User: The target is a phage terminase small subunit of the P27 family: MVKAPQYLRPETRRWWRQVVAEYDLEPHHLRLLTLAAEVWDRYQAARATLDELGLTYEYKGRPHARPEVAIERDSRLAFARLLRELALDVEAPAESRPPMIGGRRER

The starting nanobody, numbered sequentially along its chain, is: EVQLVESGGGLVQTGDSLRLSCAASGSLSGINVMAWFRQAPGKQRELVARVSSLGVKKYADFAKVRFTISRDTAKQTVYLQMSSLRPEDTAVYYCAVFDGSTTYWGQGTQVTVSS

This is the structural model for those sequences.
Amino acid sequence: MVKAPQYLRPETRRWWRQVVAEYDLEPHHLRLLTLAAEVWDRYQAARATLDELGLTYEYKGRPHARPEVAIERDSRLAFARLLRELALDVEAPAESRPPMIGGRRER
Amino acid sequence: EVQLVESGGGLVQTGDSLRLSCAASGSLSGINVMAWFRQAPGKQRELVARVSSLGVKKYADFAKVRFTISRDTAKQTVYLQMSSLRPEDTAVYYCAVFDGSTTYWGQGTQVTVSS
């Protein structure tokens, strides 16, 4: 049984283990999954800082973006891309939500 | 638009092997999932196996040991190698492709496994 890296947050390790149990992953898929988990934790840390301190700070009367603004954005986008590349965001058609417009899909 | 053509079904005996093929024509997005589903008479369609364009695979529990999914990206073709076939595997097997926004289905190929 492959073990989730201990340095991940507990919820992220749980997600990582669920994916490994559900999918047949080769070693290079596991590396991408682990990177996605790391990026998710980085995203959460940056978001927490921004939630506490806001998006900007003032220096000599002028607003400046906190470094965490870019970190949050880049981590969020990288996570979404990694999920998409692993096709973890694609579900079976029987489980797909029907289109809101254009009528009902047959199952 | 994408069209799917399945082949390789037929009548076989318990314990035999079959290989199903499904070729996709038309343009697929770079990130997509090709899959096999099956539907037995009077039952709902169920996933057999799926494989992403990156090679990430998922199998239904009944298929994990006996079936192998693979794909040839250059030919836009997905395969299902079925071994140790049982009468309960008798069904119409459908190819499907998911490209993130659209699901395409083939016409199905019949697999019949006799005692």

Reply: All structures and binding effects discussed here are computed predictions, not experimental measurements.

User: What does mutating the binder's phenylalanine 98 to tyrosine do?

Reply: The variant ranks about level with the starting design, which remains the reference. In CDR3, Phe98 rests against the target's Val90 and Ala92. With the added hydroxyl, the pose shifts and the ring keeps only Val90, at no evident cost.

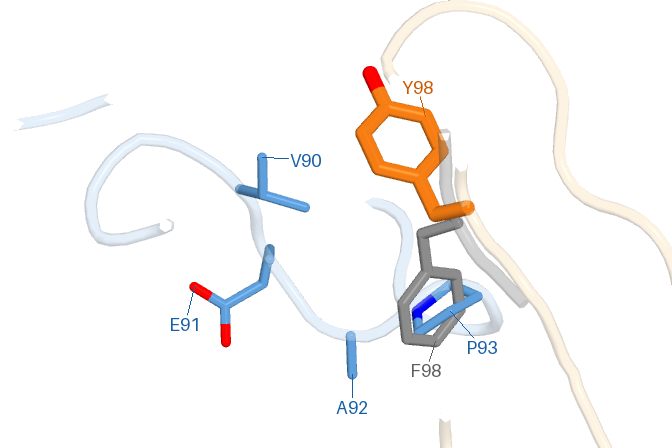
Phenylalanine 98 to tyrosine near target Val90 and Ala92, with the old side chain gray, the new one orange and target residues blue. Only one of the repeated predictions is pictured each time, with dashes for its possible hydrogen bonds; the discussion ignores those that don't recur across predictions.

User: What about leucine 54 to proline?

Reply: It is predicted to weaken binding. This CDR2 position keeps its backbone hydrogen bond to target His29 and its contact with Leu86, but trades packing against His29 for Ala87 as the pose shifts. Proline's short, rigid ring may fit this site less well.

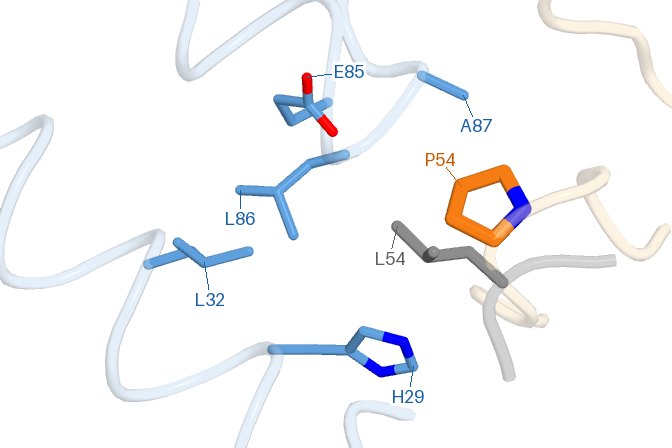
Leucine 54 to proline beside target His29, Leu86 and Ala87.

User: And valine 33 to aspartate, lysine 58 to arginine and phenylalanine 98 to leucine?

Reply: That variant ranks far lower. In the reference, binder Val33 and Phe98 meet target Val90, while Lys58 lies against target Glu22 and Tyr23. A charge beside nonpolar Val90 could be costly, but no reliable pose emerges to support that inference.

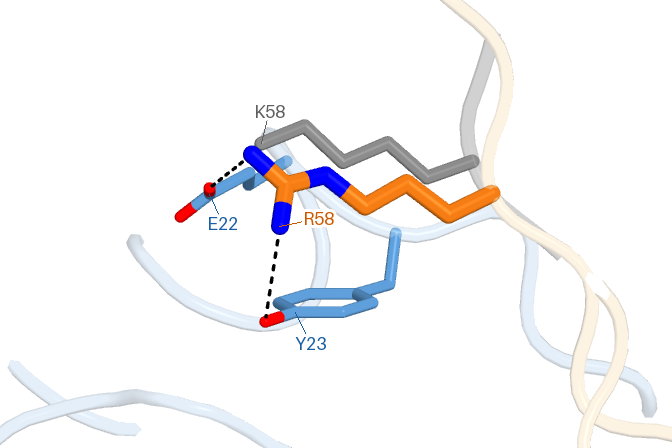
Lysine 58 to arginine beside target Glu22 and Tyr23.

User: How do arginine 50 to tyrosine, lysine 57 to leucine and threonine 103 to serine fare?

Reply: Predicted binding is far worse, and the nanobody cannot be placed with confidence. Its Arg50 originally hydrogen-bonds to the backbone of target Ala87, Lys57 pairs backbone to backbone with target Asp24, and Thr103 has no stable contact. Tyrosine may fail to replace arginine's long hydrogen-bond donor, though that mutation is not isolated.

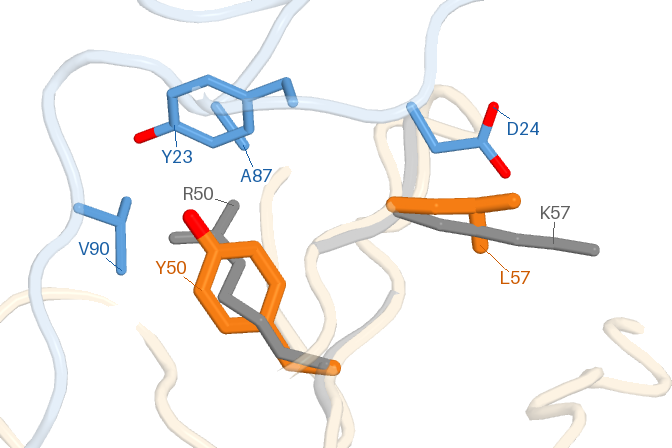
Arginine 50 to tyrosine and lysine 57 to leucine, overlaid on the reference pose near target Asp24 and Ala87.

User: What about arginine 50 to aspartate, serine 52 to aspartate and glycine 55 to serine?

Reply: These rank far lower, with no dependable pose. Binder Ser52 originally grazes target Leu86 and Ala87, and Gly55 grazes target His29. Removing Arg50's donor while adding carboxylates plausibly suits this acidic and nonpolar surface poorly.

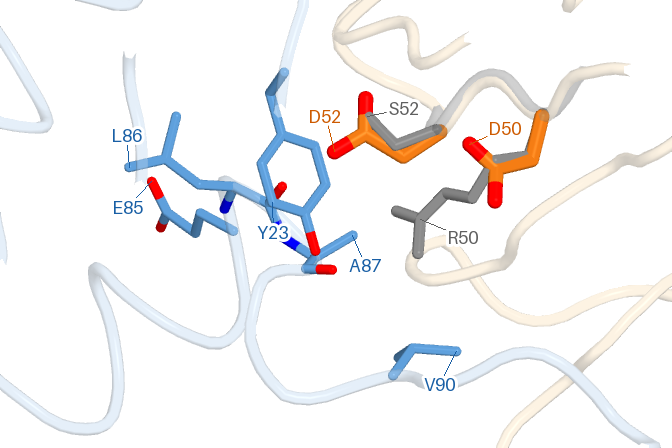
Arginine 50 and serine 52 to aspartate, overlaid on the reference pose near target Glu85, Leu86 and Ala87.

User: And lysine 58 to proline with phenylalanine 98 to methionine?

Reply: The pair is predicted to weaken binding greatly, leaving the new contacts uncertain. Proline could distort the binder strand running along target Glu22 to Asp24, and methionine removes the ring beside target Val90 and Ala92. Their effects cannot be separated.

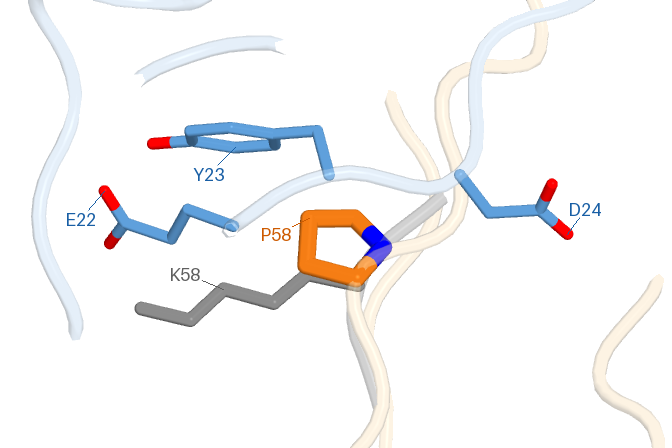
Lysine 58 to proline, overlaid on the reference pose beside target Glu22, Tyr23 and Asp24.

User: What does phenylalanine 98 to leucine do alone?

Reply: It ranks higher and becomes the reference. The contacts do not explain why: the smaller Leu98 has no steady partner, and binder Val33, Phe37 and Val56 lose their packing with target Val90, Pro93 and Leu86, respectively. Leucine alone therefore does not account for the earlier drop with Asp33 and Arg58.

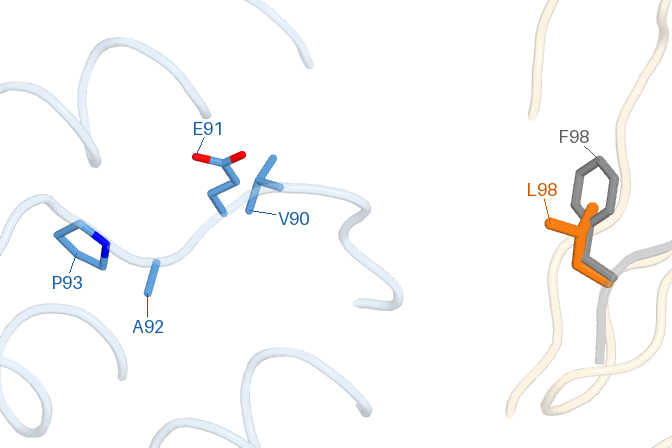
Phenylalanine 98 to leucine near target Val90, Ala92 and Pro93.

User: How about arginine 50 to glycine, serine 52 to glycine and valine 56 to asparagine?

Reply: The variant is predicted to bind far worse and has no trustworthy pose. It removes Arg50's side chain and puts a polar amide where Val56 nestles against target Tyr23, Leu25 and His29. The glycines may also loosen CDR2.

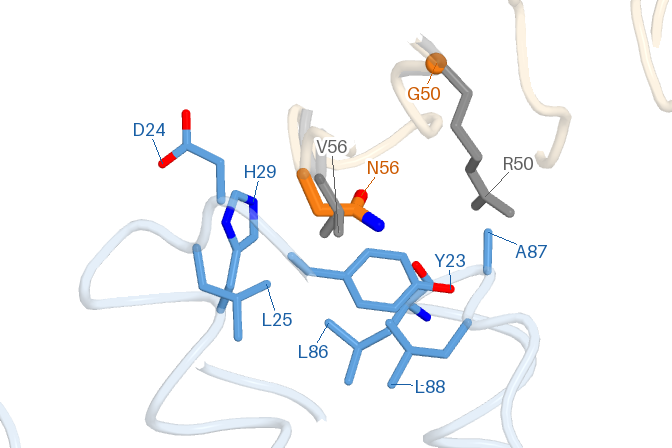
Valine 56 to asparagine and arginine 50 to glycine, overlaid on the reference pose near target Tyr23, Leu25 and Ala87.

User: And glycine 100 to proline?

Reply: The ranking hardly moves, so the reference stays. Gly100 in CDR3 has no stable partner, whereas proline meets target Arg84 and Val90. The shifted pose also brings binder Phe37 onto target Pro93 and Leu98 onto target Val90, so more contact need not mean better predicted binding.

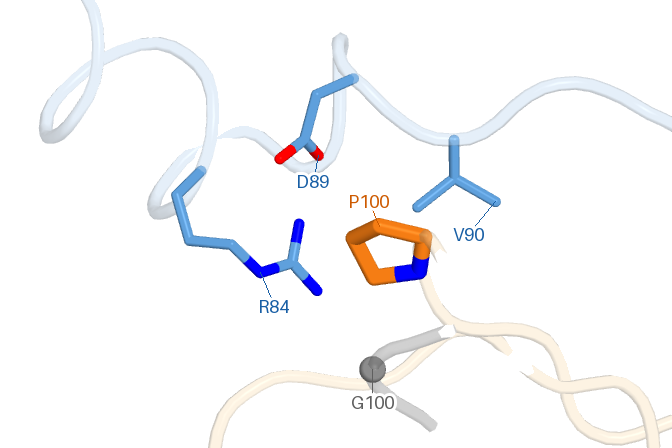
Glycine 100 to proline near target Arg84 and Val90, with the old binder overlaid on the new pose.

User: What about isoleucine 31 to aspartate with serine 53 to alanine?

Reply: Together they rank lower. In CDR1, Ile31 lies against target Arg84 and Glu85; aspartate exchanges that packing for a salt bridge to Arg84 in a shifted pose. Binder position 53 makes no steady contact either way. The bridge may not repay the lost packing, especially next to negatively charged Glu85.

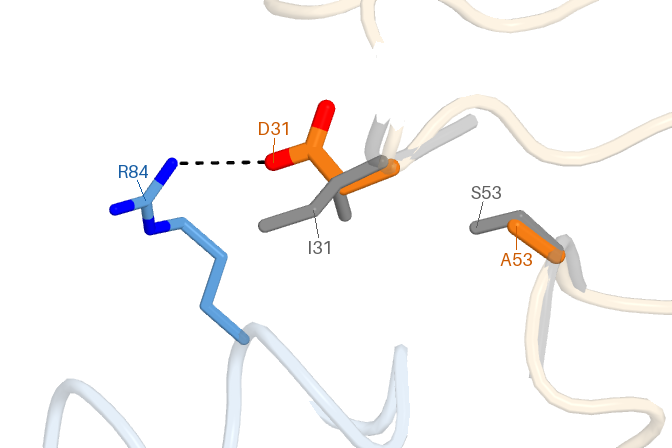
Isoleucine 31 to aspartate and serine 53 to alanine with target Arg84, the old binder overlaid on the new pose.

User: And isoleucine 31 to valine, serine 52 to alanine and glycine 100 to proline?

Reply: This combination is predicted to strengthen binding and becomes the reference. Val31 preserves the packing against target Arg84 and Glu85 and makes a backbone hydrogen bond to Arg84. Ala52, like serine, only brushes target Leu86 and Ala87, while Pro100 meets Arg84 and Val90. As the pose shifts, binder Val33 reaches target Val90, Phe37 reaches target Ala92, and Arg50 bonds to Val90's backbone. Proline alone is neutral, so the gain seems to need at least one of the other mutations.

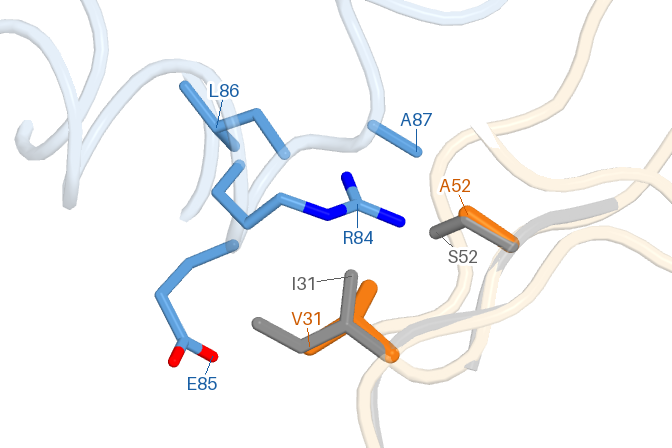
Isoleucine 31 to valine and serine 52 to alanine near target Arg84 to Ala87, with the old binder overlaid on the new pose.

User: What does serine 29 to glutamate do?

Reply: Predicted binding is essentially unchanged, and serine stays. Neither side chain at this CDR1 position steadily engages the target, which probably explains why the charge matters little.

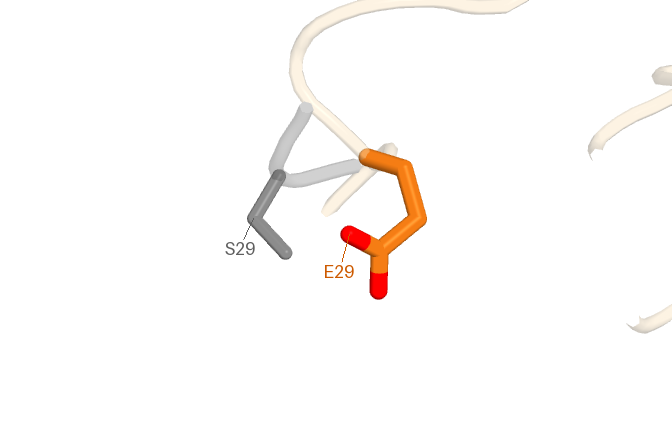
Serine 29 to glutamate, with no target residue close enough to draw.

User: How about leucine 98 to phenylalanine with tyrosine 104 to leucine?

Reply: The variant ranks higher and takes over as the reference. Leu98 by now touches target Val90, while the restored ring spans Val90, Ala92 and Pro93. Leu104 gives up tyrosine's glancing contact with target Arg105. Elsewhere, binder Leu47 gains target Ala92 and binder Val33 loses its packing with Val90. The ring may suit this pose better, but the mutation at 104 could also contribute.

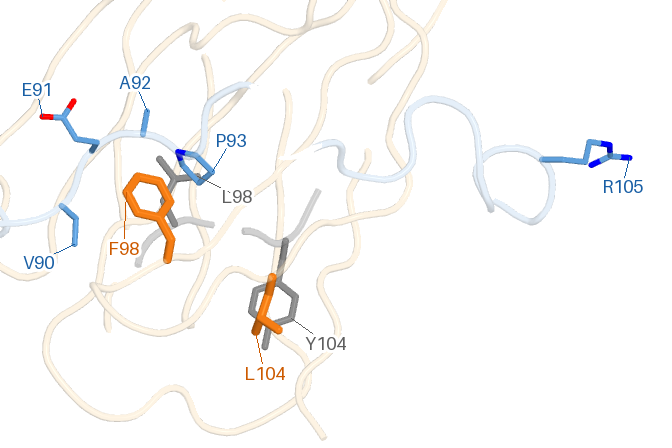
Leucine 98 to phenylalanine and tyrosine 104 to leucine with target Val90, Ala92, Pro93 and Arg105.

User: And leucine 54 to proline with lysine 58 to arginine?

Reply: They are predicted to weaken binding sharply. Pro54 retains the backbone hydrogen bond to target His29 but loses leucine's packing against Glu85. Arg58 still touches target Tyr23 but loses lysine's packing and salt bridge with Glu22, despite having the same charge. Either loss could matter.

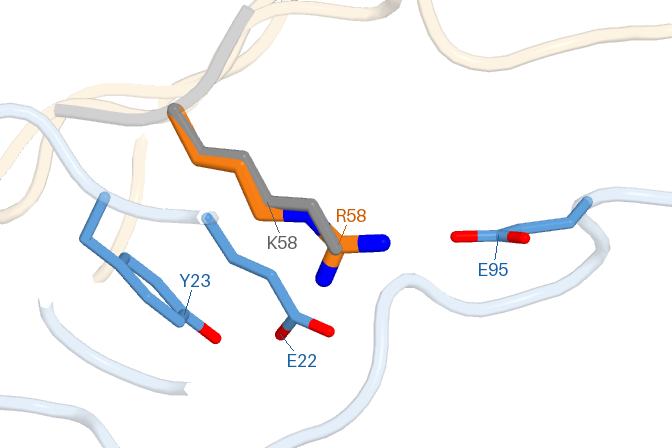
Lysine 58 to arginine with target Glu22, Tyr23 and Glu95.

User: What about aspartate 99 to tyrosine?

Reply: It ranks far lower, which the contacts do little to explain. Binder Asp99 only skims target Arg84 and Val90, and tyrosine skims just Val90. Aspartate might support CDR3's shape or attract Arg84 from a distance.

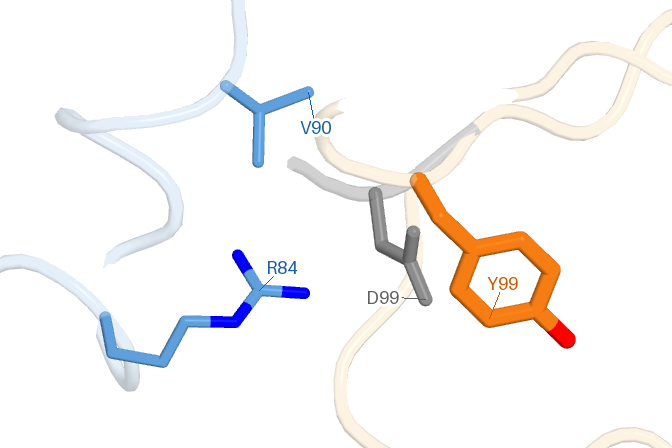
Aspartate 99 to tyrosine near target Arg84 and Val90.

User: How does phenylalanine 98 to tyrosine fare on this reference?

Reply: It ranks about the same, so phenylalanine stays. Both rings cover target Val90, Ala92 and Pro93, suggesting that the hydroxyl adds little. Binder Arg50 loses its bond to Val90's backbone without an evident penalty.

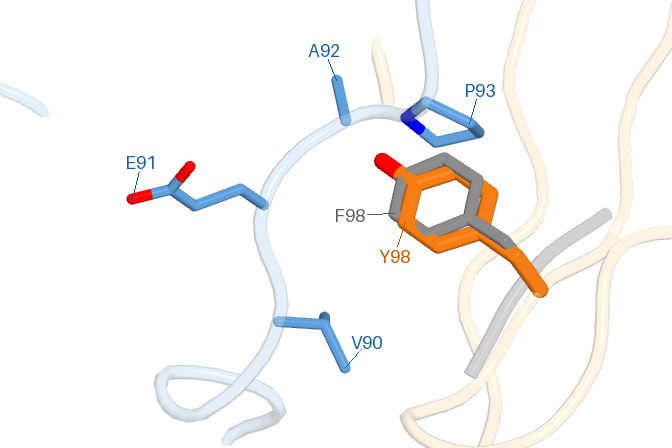
Phenylalanine 98 to tyrosine beside target Val90, Ala92 and Pro93.

User: And valine 31 to leucine, valine 33 to histidine and phenylalanine 98 to leucine?

Reply: This variant is predicted to bind far worse, with no convincing placement. Binder Val31 sits against target Arg84 and Glu85, and Val33 lightly touches target Ala87 and Val90. Larger side chains might crowd those spots while Leu98 removes the ring's broad contact, but no single cause is established.

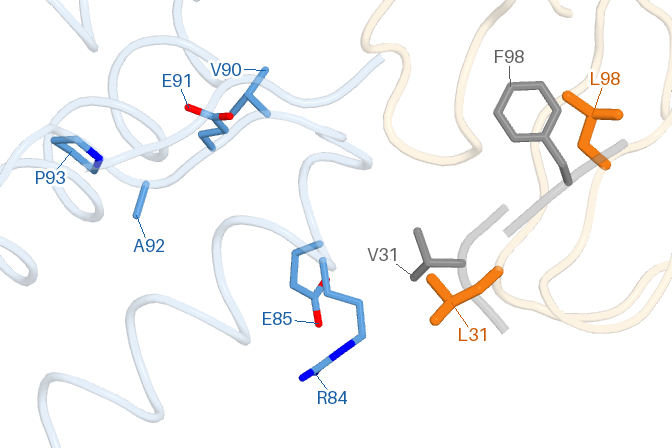
Phenylalanine 98 and valine 31 to leucine near target Arg84, Glu85, Val90 and Pro93.

User: Which design ranks highest overall?

Reply: The one carrying isoleucine 31 to valine, serine 52 to alanine, glycine 100 to proline and tyrosine 104 to leucine, with Phe98 restored. It ranks far above the start, and its interface is predicted with confidence.

Its sequence is: EVQLVESGGGLVQTGDSLRLSCAASGSLSGVNVMAWFRQAPGKQRELVARVASLGVKKYADFAKVRFTISRDTAKQTVYLQMSSLRPEDTAVYYCAVFDPSTTLWGQGTQVTVSS

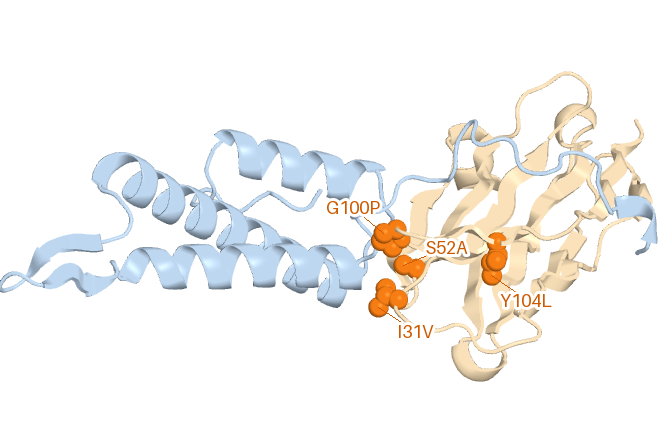
The final complex, with the target pale blue, the binder pale orange and side chains that differ from the start as orange spheres.

User: What does this target want from a binder?

Reply: The predictions favor nonpolar cover for the target loop at Val90, Ala92 and Pro93. The binder supplies it through Phe98, where tyrosine does about as well, together with Pro100, Thr103 and framework Phe37, Leu47 and Trp105. Nearby, binder Gln44 hydrogen-bonds to target Glu95. Against the target helix at Arg84 and Glu85, they favor a compact nonpolar side chain such as Val31.

In CDR2, they favor Arg50 donating hydrogen bonds to the target backbone at Ala87 and Val90, a small residue at 52, and nonpolar Leu54 and Val56 around target His29. Binder Lys57 pairs its backbone with target Asp24, and Lys58 forms a salt bridge with target Glu22.

They disfavor proline at binder position 54 and tyrosine in place of Asp99. Replacing Arg50 or Lys58, putting aspartate at 31 or 52, and making 33 or 56 polar also look risky, although those warnings come only from combined mutations.